# Nanobody on a HEAT repeat protein: what each interface position does

Target, a HEAT repeat domain-containing protein from Actinomadura (possibly one domain of it): MREHADAYAGELIGEFAAEADDGLRCLLLELIAEARAPEALGVFRDQLESPDESLRFWAVRGLEMLDSREAEQVLERAREDGWIA

Starting binder, a nanobody (VHH) of 117 residues: QVQLAESGGGLVQPGGSLRLSCSASGGNSFIYEMGWYRQAPGKQRELVASISMGFLERTNYADSVKGRFTISRDNVEKRVYLEMNNLKPEDTAVYYCNAETMSAEYWGQGTQVTVSS

Here is the predicted structure of the unmutated complex.
């Protein structure tokens, strides 16, 4: 049974967690979203409430691109709570 | 808050070419996508072409313009271009620049493109 989508995605997630600059965090989050790695769900969920609009955008896109039941439930809750449309 | 400035429209003969330009200024919202829509008299506004403004570039084109129109961007200057080649009378319309953020959609005032003999 394999849980990882891509070892590259794991490195990006680690870099995101360590990065303090919002510009670089935005770039990293975009790349994480494009990797479609299921293990990024928590990262996207945490960024839905970010004060940075670009981080919120890629969190939403990342959840949409995962296209999983869990990701959809996170999106629906965020809409109900008013974080996204 | 975001302001869009279009240029490059005009009158051209069938088979001719035009290049539209649009720049975004003002505001500090994240623009994730820009593009061009057009509206002919009596018709609904339709997408012509769009391009993503993030790190990775993605484009979309209406079927009616594929192979004839090319959208490109300057992400640093927040500028997009539409190269329109082999223009046809049915391309006659007002062309609107569009920019999308999470909170709002922004539109230019439009530039007329007329393709006529």
């Amino acid at each position: 049974m394999r849980e990882h989508a891509d070892a590259y995605a794991g490195e990006l997630i680690g870099e995101f967690a360590a990065e303090a600059d919002d510009g670089l965090r935005c770039l990293l989050l975009e790349l994480i979203a494009e990797a479609r790695a299921p293990e990024a769900l928590g990262v996207f969920r945490d960024q839905l409430e970010s004060p940075d609009e670009s981080l919120r955008f890629w969190a939403v896109r990342g959840l949409e691109m995962l296209d999983s039941r869990e990701a959809e439930q996170v999106l629906e809750r965020a809409r109900e709570d008013g974080w996204i449309a | 808050q975001v302001q869009l400035a279009e240029s490059g429209g005009g009158l051209v003969q069938p088979g001719g070419s035009l290049r539209l330009s649009c720049s975004a200024s003002g505001g500090n919202s994240f623009i994730y996508e820009m593009g061009w829509y057009r509206q002919a008299p009596g018709k609904q506004r339709e997408l012509v072409a769009s391009i993503s403004m993030g790190f990775l570039e993605r484009t979309n084109y209406a079927d009616s313009v594929k192979g004839r129109f090319t959208i490109s961007r300057d992400n640093v200057e927040k500028r997009v271009y539409l190269e329109m080649n082999n223009l046809k009378p049915e391309d006659t319309a007002v062309y609107y620049c569009n920019a999308e953020t999470m909170s709002a959609e922004y539109w230019g005032q439009g530039t007329q493109v007329t393709v006529s003999s």

Residues are numbered sequentially along each chain as shown, not by an antibody scheme. The poses and the effects on binding all come from a structure prediction model, so treat them as reasonable guesses; nothing here has been measured.

The site on the target is almost entirely helical. It mixes greasy and aromatic residues (L27, L31, F57, W58, V60) with acids (E30, E34, E53) and two arginines (R56, R61). C26 and S54 sit among them, and I84 comes in from a loop.

In the starting model, three binder loops share the work. From CDR1, F30 packs against target E53, S54 and F57, with a backbone hydrogen bond to E53, while Y32 rests on F57. From CDR2, F55 covers L27 and L31, L56 lies along E30, L31 and E34, and both have backbone hydrogen bonds to E30. R58 forms a salt bridge with E34. From CDR3, M102 packs on E53, R56 and F57 and adds another backbone hydrogen bond to E53.

Each candidate below carries one replacement and is compared with the baseline, meaning the best design so far. Only a candidate predicted to beat the baseline replaces it.

## CDR2 and CDR3 beside E30 and E53

The first candidate is G54->K. G54 is in CDR2 and makes only slight contact with target E30, so a lysine puts a long positive chain near an acid. The result is a predicted loss. The model gives no dependable placement for K54, so the hoped-for charge pairing can't be confirmed; a long, flexible chain may simply suit this spot poorly.

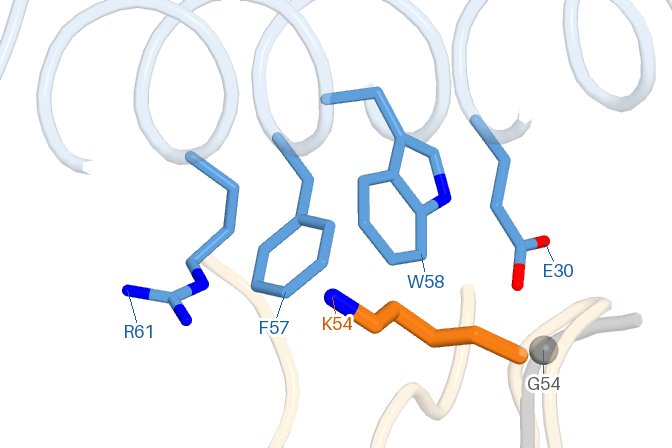
Close-up of G54->K laid onto the earlier design's pose, with the old side chain gray, the new one orange and target residues E30, F57, W58 and R61 blue. Each close-up shows one of several predicted models, with close polar atoms joined by dashes; only those that persist from model to model count as bonds in the text.

Next is T101->F in CDR3. T101 grazes target E53 and does little else. Phenylalanine is computed to be unfavorable here, and its pose is too uncertain to read contacts from. A likely reason is that a large greasy ring gains little beside a charged glutamate.

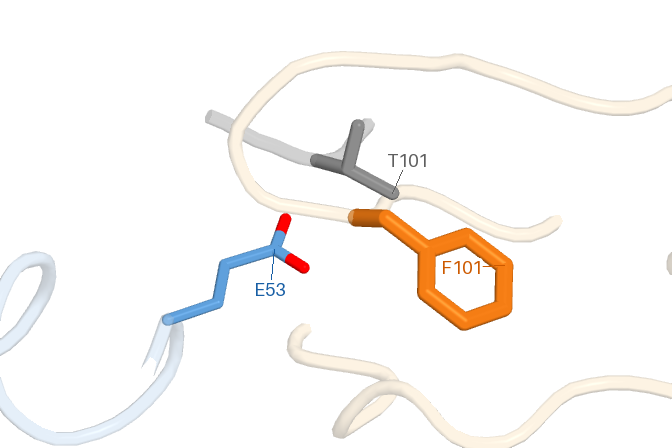
Close-up of T101->F with target residue E53.

M102->V shortens the neighboring CDR3 side chain, the one packed on target E53, R56 and F57. The modelled interface deteriorates, and no trustworthy contacts remain to compare. Valine is smaller than methionine, so it probably fills less of this surface.

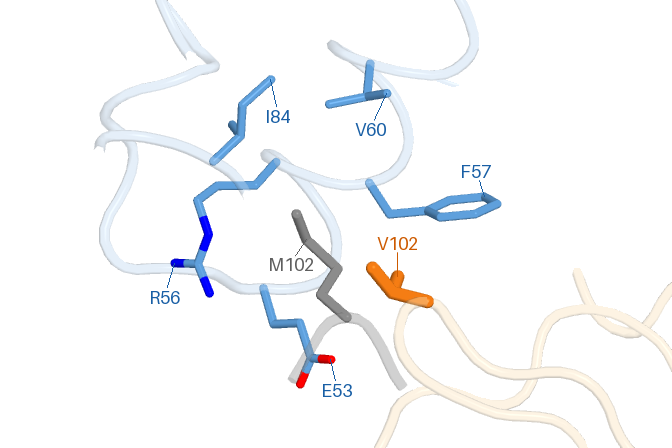
Close-up of M102->V with target residues E53, R56, F57, V60 and I84.

G54->R returns to the CDR2 glycine near E30, this time with arginine. The candidate is inferior to the baseline by the score, and R54 is not placed with confidence. As with lysine, the opposite charge of E30 is evidently not enough in the model, perhaps because the side chain is so large.

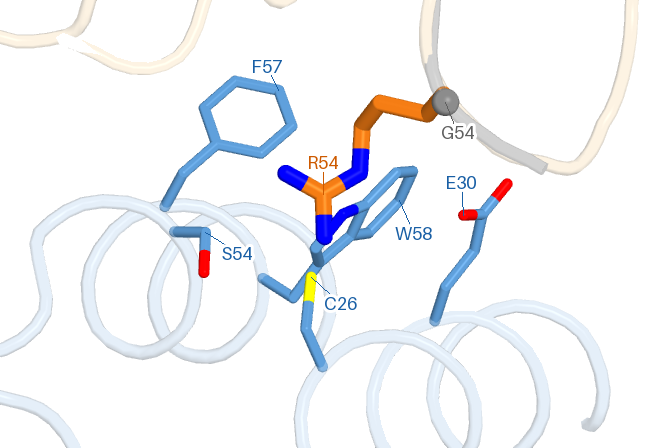
Close-up of G54->R laid onto the earlier design's pose, with target residues C26, E30, S54, F57 and W58.

## CDR1 across from F57

Y32->I swaps an aromatic ring for a branched aliphatic chain at the CDR1 position that rests on target F57. It is a predicted loss, with no reliable pose for I32. Isoleucine is greasy enough for F57, so the missing aromatic ring is the likelier problem.

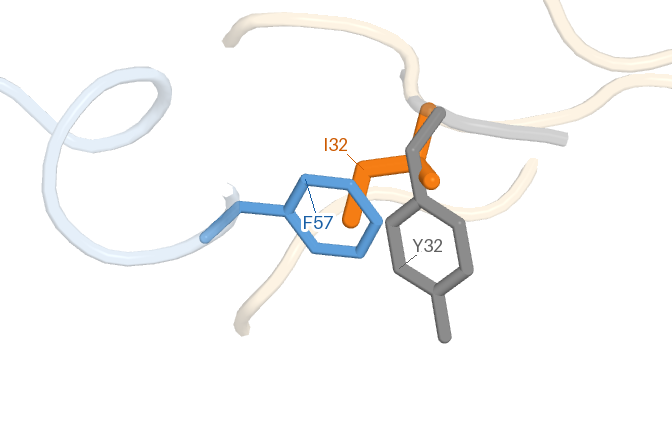
Close-up of Y32->I with target residue F57.

Y32->H keeps a ring at the same position but makes it smaller and more polar. This one is a predicted gain, and H32 becomes part of the baseline. Its listed contact is the same as before, packing on F57, so the contacts alone don't explain the improvement; they only suggest that a compact aromatic ring is well suited here.

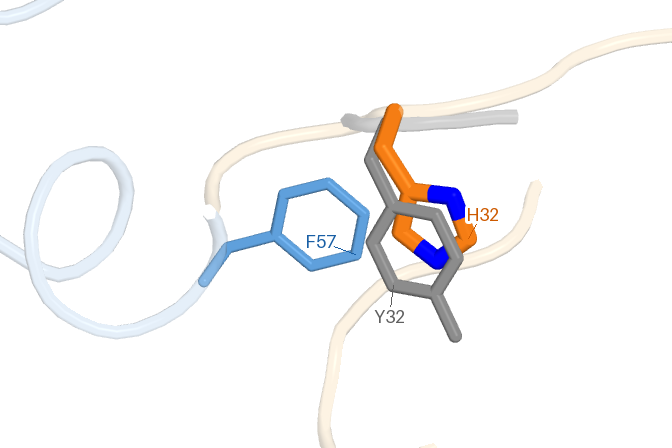
Close-up of Y32->H with target residue F57.

## CDR2 along L27, E30 and E34, with another look at position 32

F55->R changes the CDR2 phenylalanine. In the current baseline it packs on target L27 and holds a backbone hydrogen bond to E30. The replacement is computed to be strongly unfavorable, and the model no longer settles on a clear arrangement. Putting a charge where a ring had covered a leucine is the probable cost.

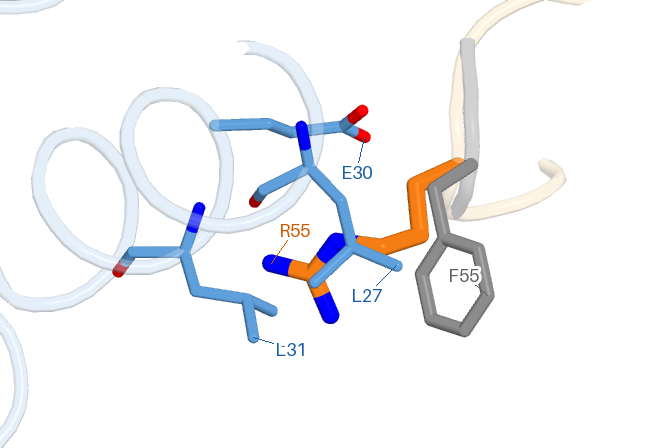
Close-up of F55->R laid onto the earlier design's pose, with target residues L27, E30 and L31.

H32->L tests an aliphatic side chain against F57 again, now starting from histidine. By the score it is far inferior to the baseline, and L32 has no dependable pose. Together with the isoleucine result, this points to a preference for an aromatic ring over plain greasiness.

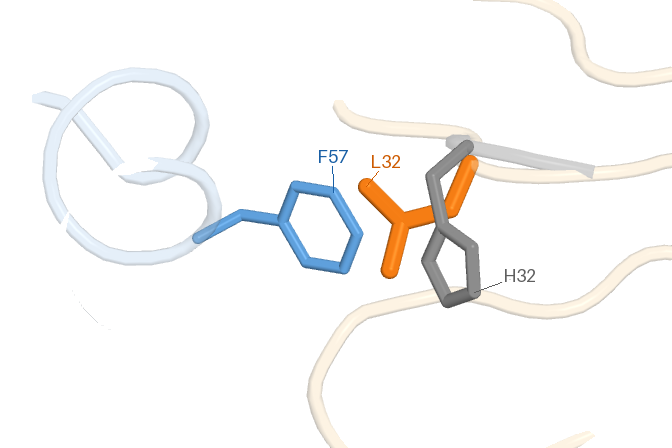
Close-up of H32->L laid onto the earlier design's pose, with target residue F57.

G54->D places an acid at the CDR2 glycine that brushes target E30. The predicted loss is large, and contacts for D54 can't be read with any confidence. Repulsion between two negative charges is a reasonable explanation.

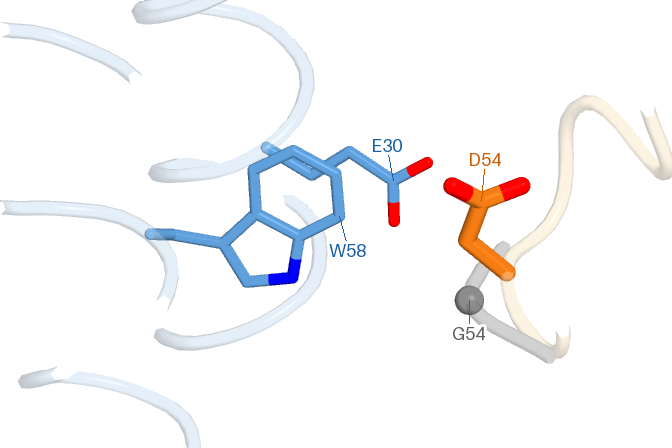
Close-up of G54->D laid onto the earlier design's pose, with target residues E30 and W58.

R58->L removes the positive charge that forms a salt bridge with target E34. The modelled interface deteriorates, and the position of L58 is left unresolved. Leucine cannot pair with an acid, so losing that salt bridge probably matters.

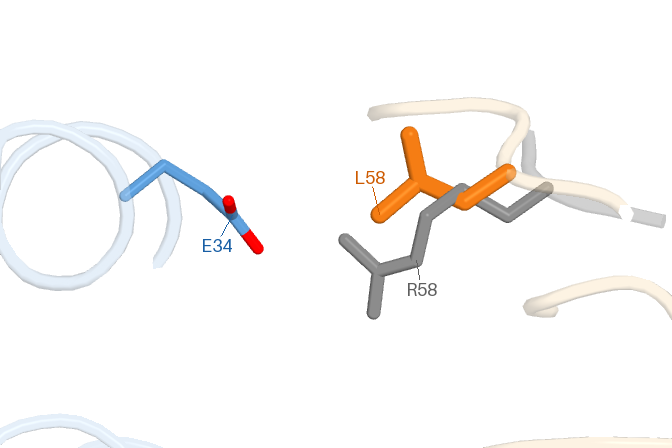
Close-up of R58->L with target residue E34.

G54->K comes up a second time, now with H32 in the baseline. G54 still has only its faint contact with E30. The outcome is again a predicted loss, this time a large one, and K54 again lacks a convincing pose. The change at position 32 does not rescue lysine.

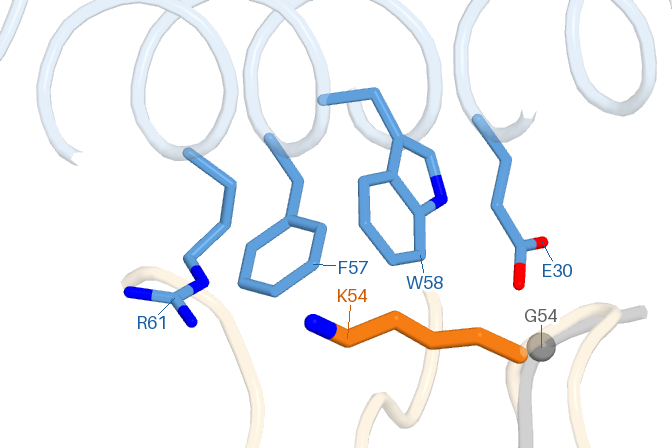
Close-up of G54->K laid onto the earlier design's pose, with target residues E30, F57, W58 and R61.

## CDR1 and CDR2 around E53, F57 and W58

F30->N replaces the CDR1 phenylalanine that packs on target E53, S54 and F57 and has a backbone hydrogen bond to E53. Asparagine is computed to be highly unfavorable, with no firm pose. It is small and polar, so it likely gives up most of the packing on F57.

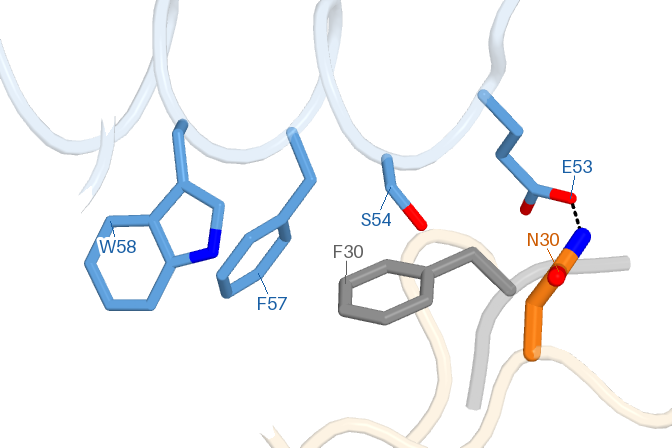
Close-up of F30->N with target residues E53, S54, F57 and W58.

F55->M keeps the CDR2 side chain greasy but removes its ring; F55 still packs on L27 and bonds to E30 through its backbone. The modelled interface deteriorates sharply, and M55 cannot be placed reliably. Greasiness alone therefore seems insufficient at this position.

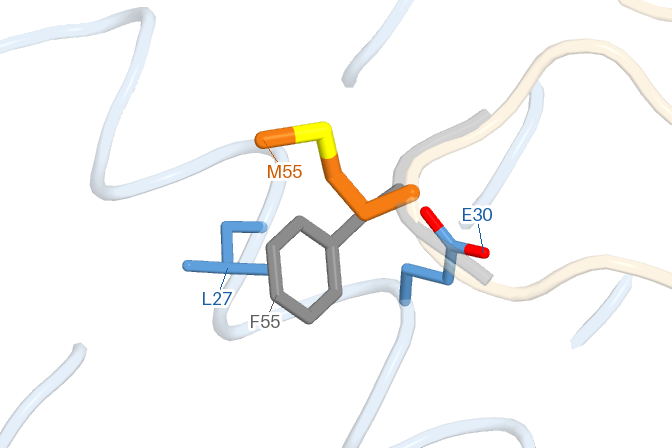
Close-up of F55->M with target residues L27 and E30.

G54->N tries a modest, uncharged polar side chain at the glycine next to E30. It is far inferior to the baseline by the score, and no contacts for N54 can be trusted. Since asparagine has no charge, charge can't be the whole story at position 54; its strong polarity may be a poor match for the nearby surface.

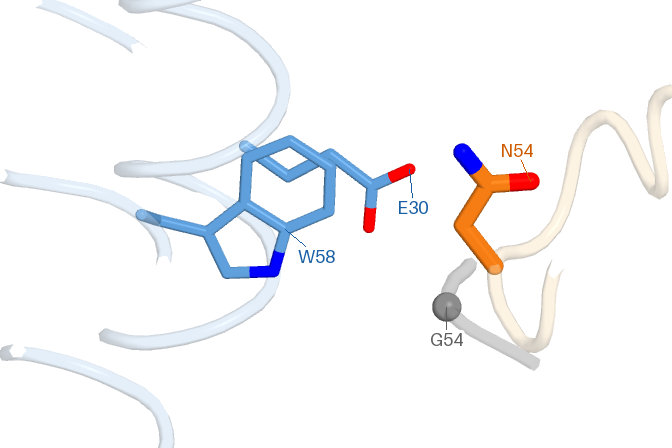
Close-up of G54->N laid onto the earlier design's pose, with target residues E30 and W58.

F30->W enlarges the CDR1 ring that sits on E53, S54 and F57. The outcome is a predicted loss, although here the model does give readable contacts. W30 keeps the backbone hydrogen bond to E53 and the packing on S54 and F57, and it adds W58 while losing its packing on E53. That trade doesn't clearly explain the result; the extra bulk may be a burden.

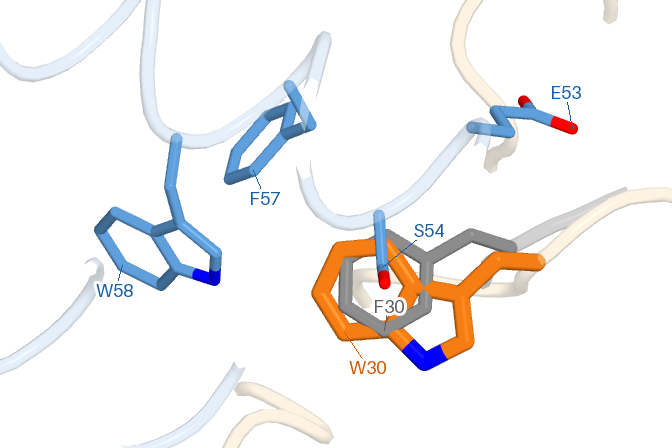
Close-up of F30->W with target residues E53, S54, F57 and W58.

F30->Y keeps the ring size of phenylalanine at the same position and adds a hydroxyl. It is a predicted gain, and Y30 joins H32 in the baseline. Y30 retains every contact F30 had, packs on C26 and W58 as well, and gains a hydrogen bond to W58. Elsewhere, binder F55 also packs on L31 again. A ring that can also form hydrogen bonds plausibly suits this mixed surface.

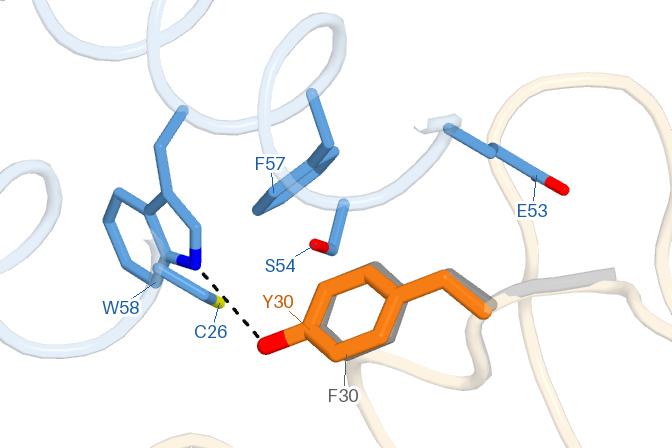
Close-up of F30->Y with target residues C26, E53, S54, F57 and W58.

T101->R puts a positive charge on the CDR3 residue that only skims target E53. The score is essentially unchanged, so the baseline keeps T101. R101 does form a salt bridge with E53 in the model, but that brings no predicted benefit, perhaps because the bridge is offset by the cost of ordering a long side chain.

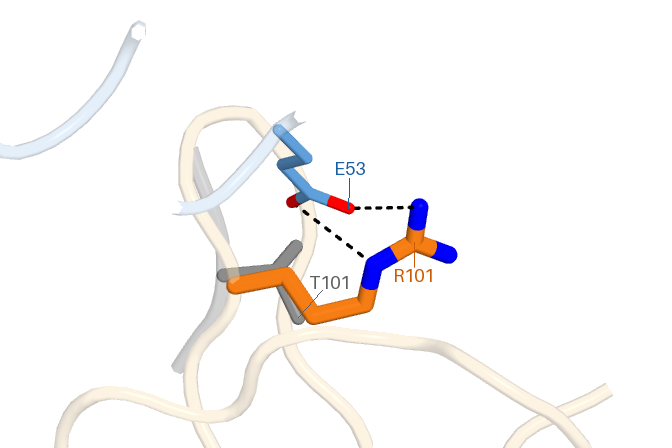
Close-up of T101->R with target residue E53.

G54->T gives the CDR2 glycine a small side chain with both a methyl and a hydroxyl group; until now the position has made only light contact with E30. The candidate is superior to the baseline by the score and replaces it. T54 packs on target W58, and its small, partly greasy character probably fits that neighbor.

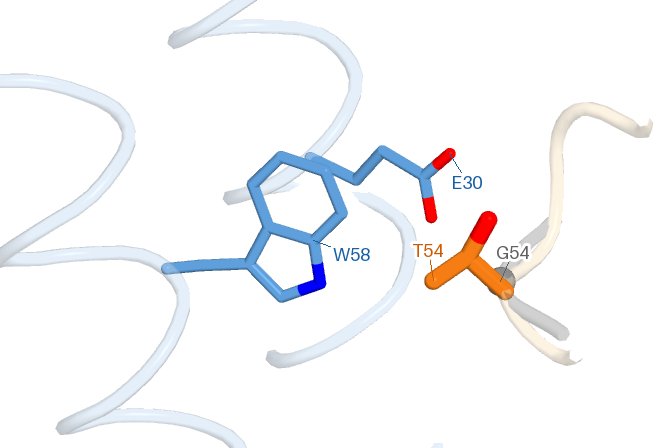
Close-up of G54->T with target residues E30 and W58.

## The final design

The best design overall combines Y32->H, F30->Y and G54->T, and it is a large predicted gain over the starting nanobody. The model is moderately confident in its interface.

Final binder: QVQLAESGGGLVQPGGSLRLSCSASGGNSYIHEMGWYRQAPGKQRELVASISMTFLERTNYADSVKGRFTISRDNVEKRVYLEMNNLKPEDTAVYYCNAETMSAEYWGQGTQVTVSS

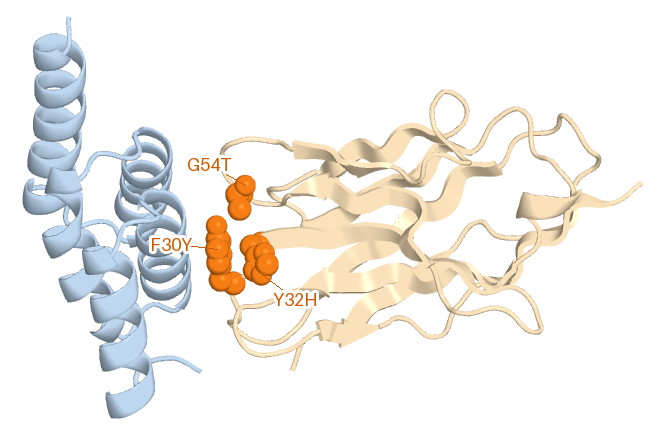
The whole final complex, with the target pale blue, the binder pale orange and the side chains that differ from the start shown as orange spheres.

## What this target wants from a binder

The predictions favor aromatic side chains at three binder positions. Position 30, facing E53, F57 and W58, does best with tyrosine; tryptophan and asparagine both lose to phenylalanine. Position 32, on F57, favors histidine over tyrosine, and isoleucine and leucine fare poorly. Position 55, over L27 and L31, favors phenylalanine, with large predicted losses for both arginine and methionine.

Position 54 favors something small and not strongly polar. Lysine, arginine, aspartate and asparagine all lose to glycine, while threonine beats it. Threonine was tried only with Y30 already present, though, so its benefit may depend on that neighbor.

In CDR3, M102 appears worth keeping over valine. Position 101 tolerates arginine without gaining from it, and phenylalanine is a poor choice there.

R58 is predicted to be better than leucine, but its role is less settled. In the final model it no longer shows the salt bridge to E34 and instead lies close to the target's R61, a like charge. L56 keeps its backbone hydrogen bond to E30, but no replacement tests its side chain.

The broader lesson is to avoid relying on charge alone. The acids on this target look inviting, yet added positive charges at positions 54 and 101 bring no predicted gain. What the model rewards is well-sized side chains resting on F57, W58 and the leucines.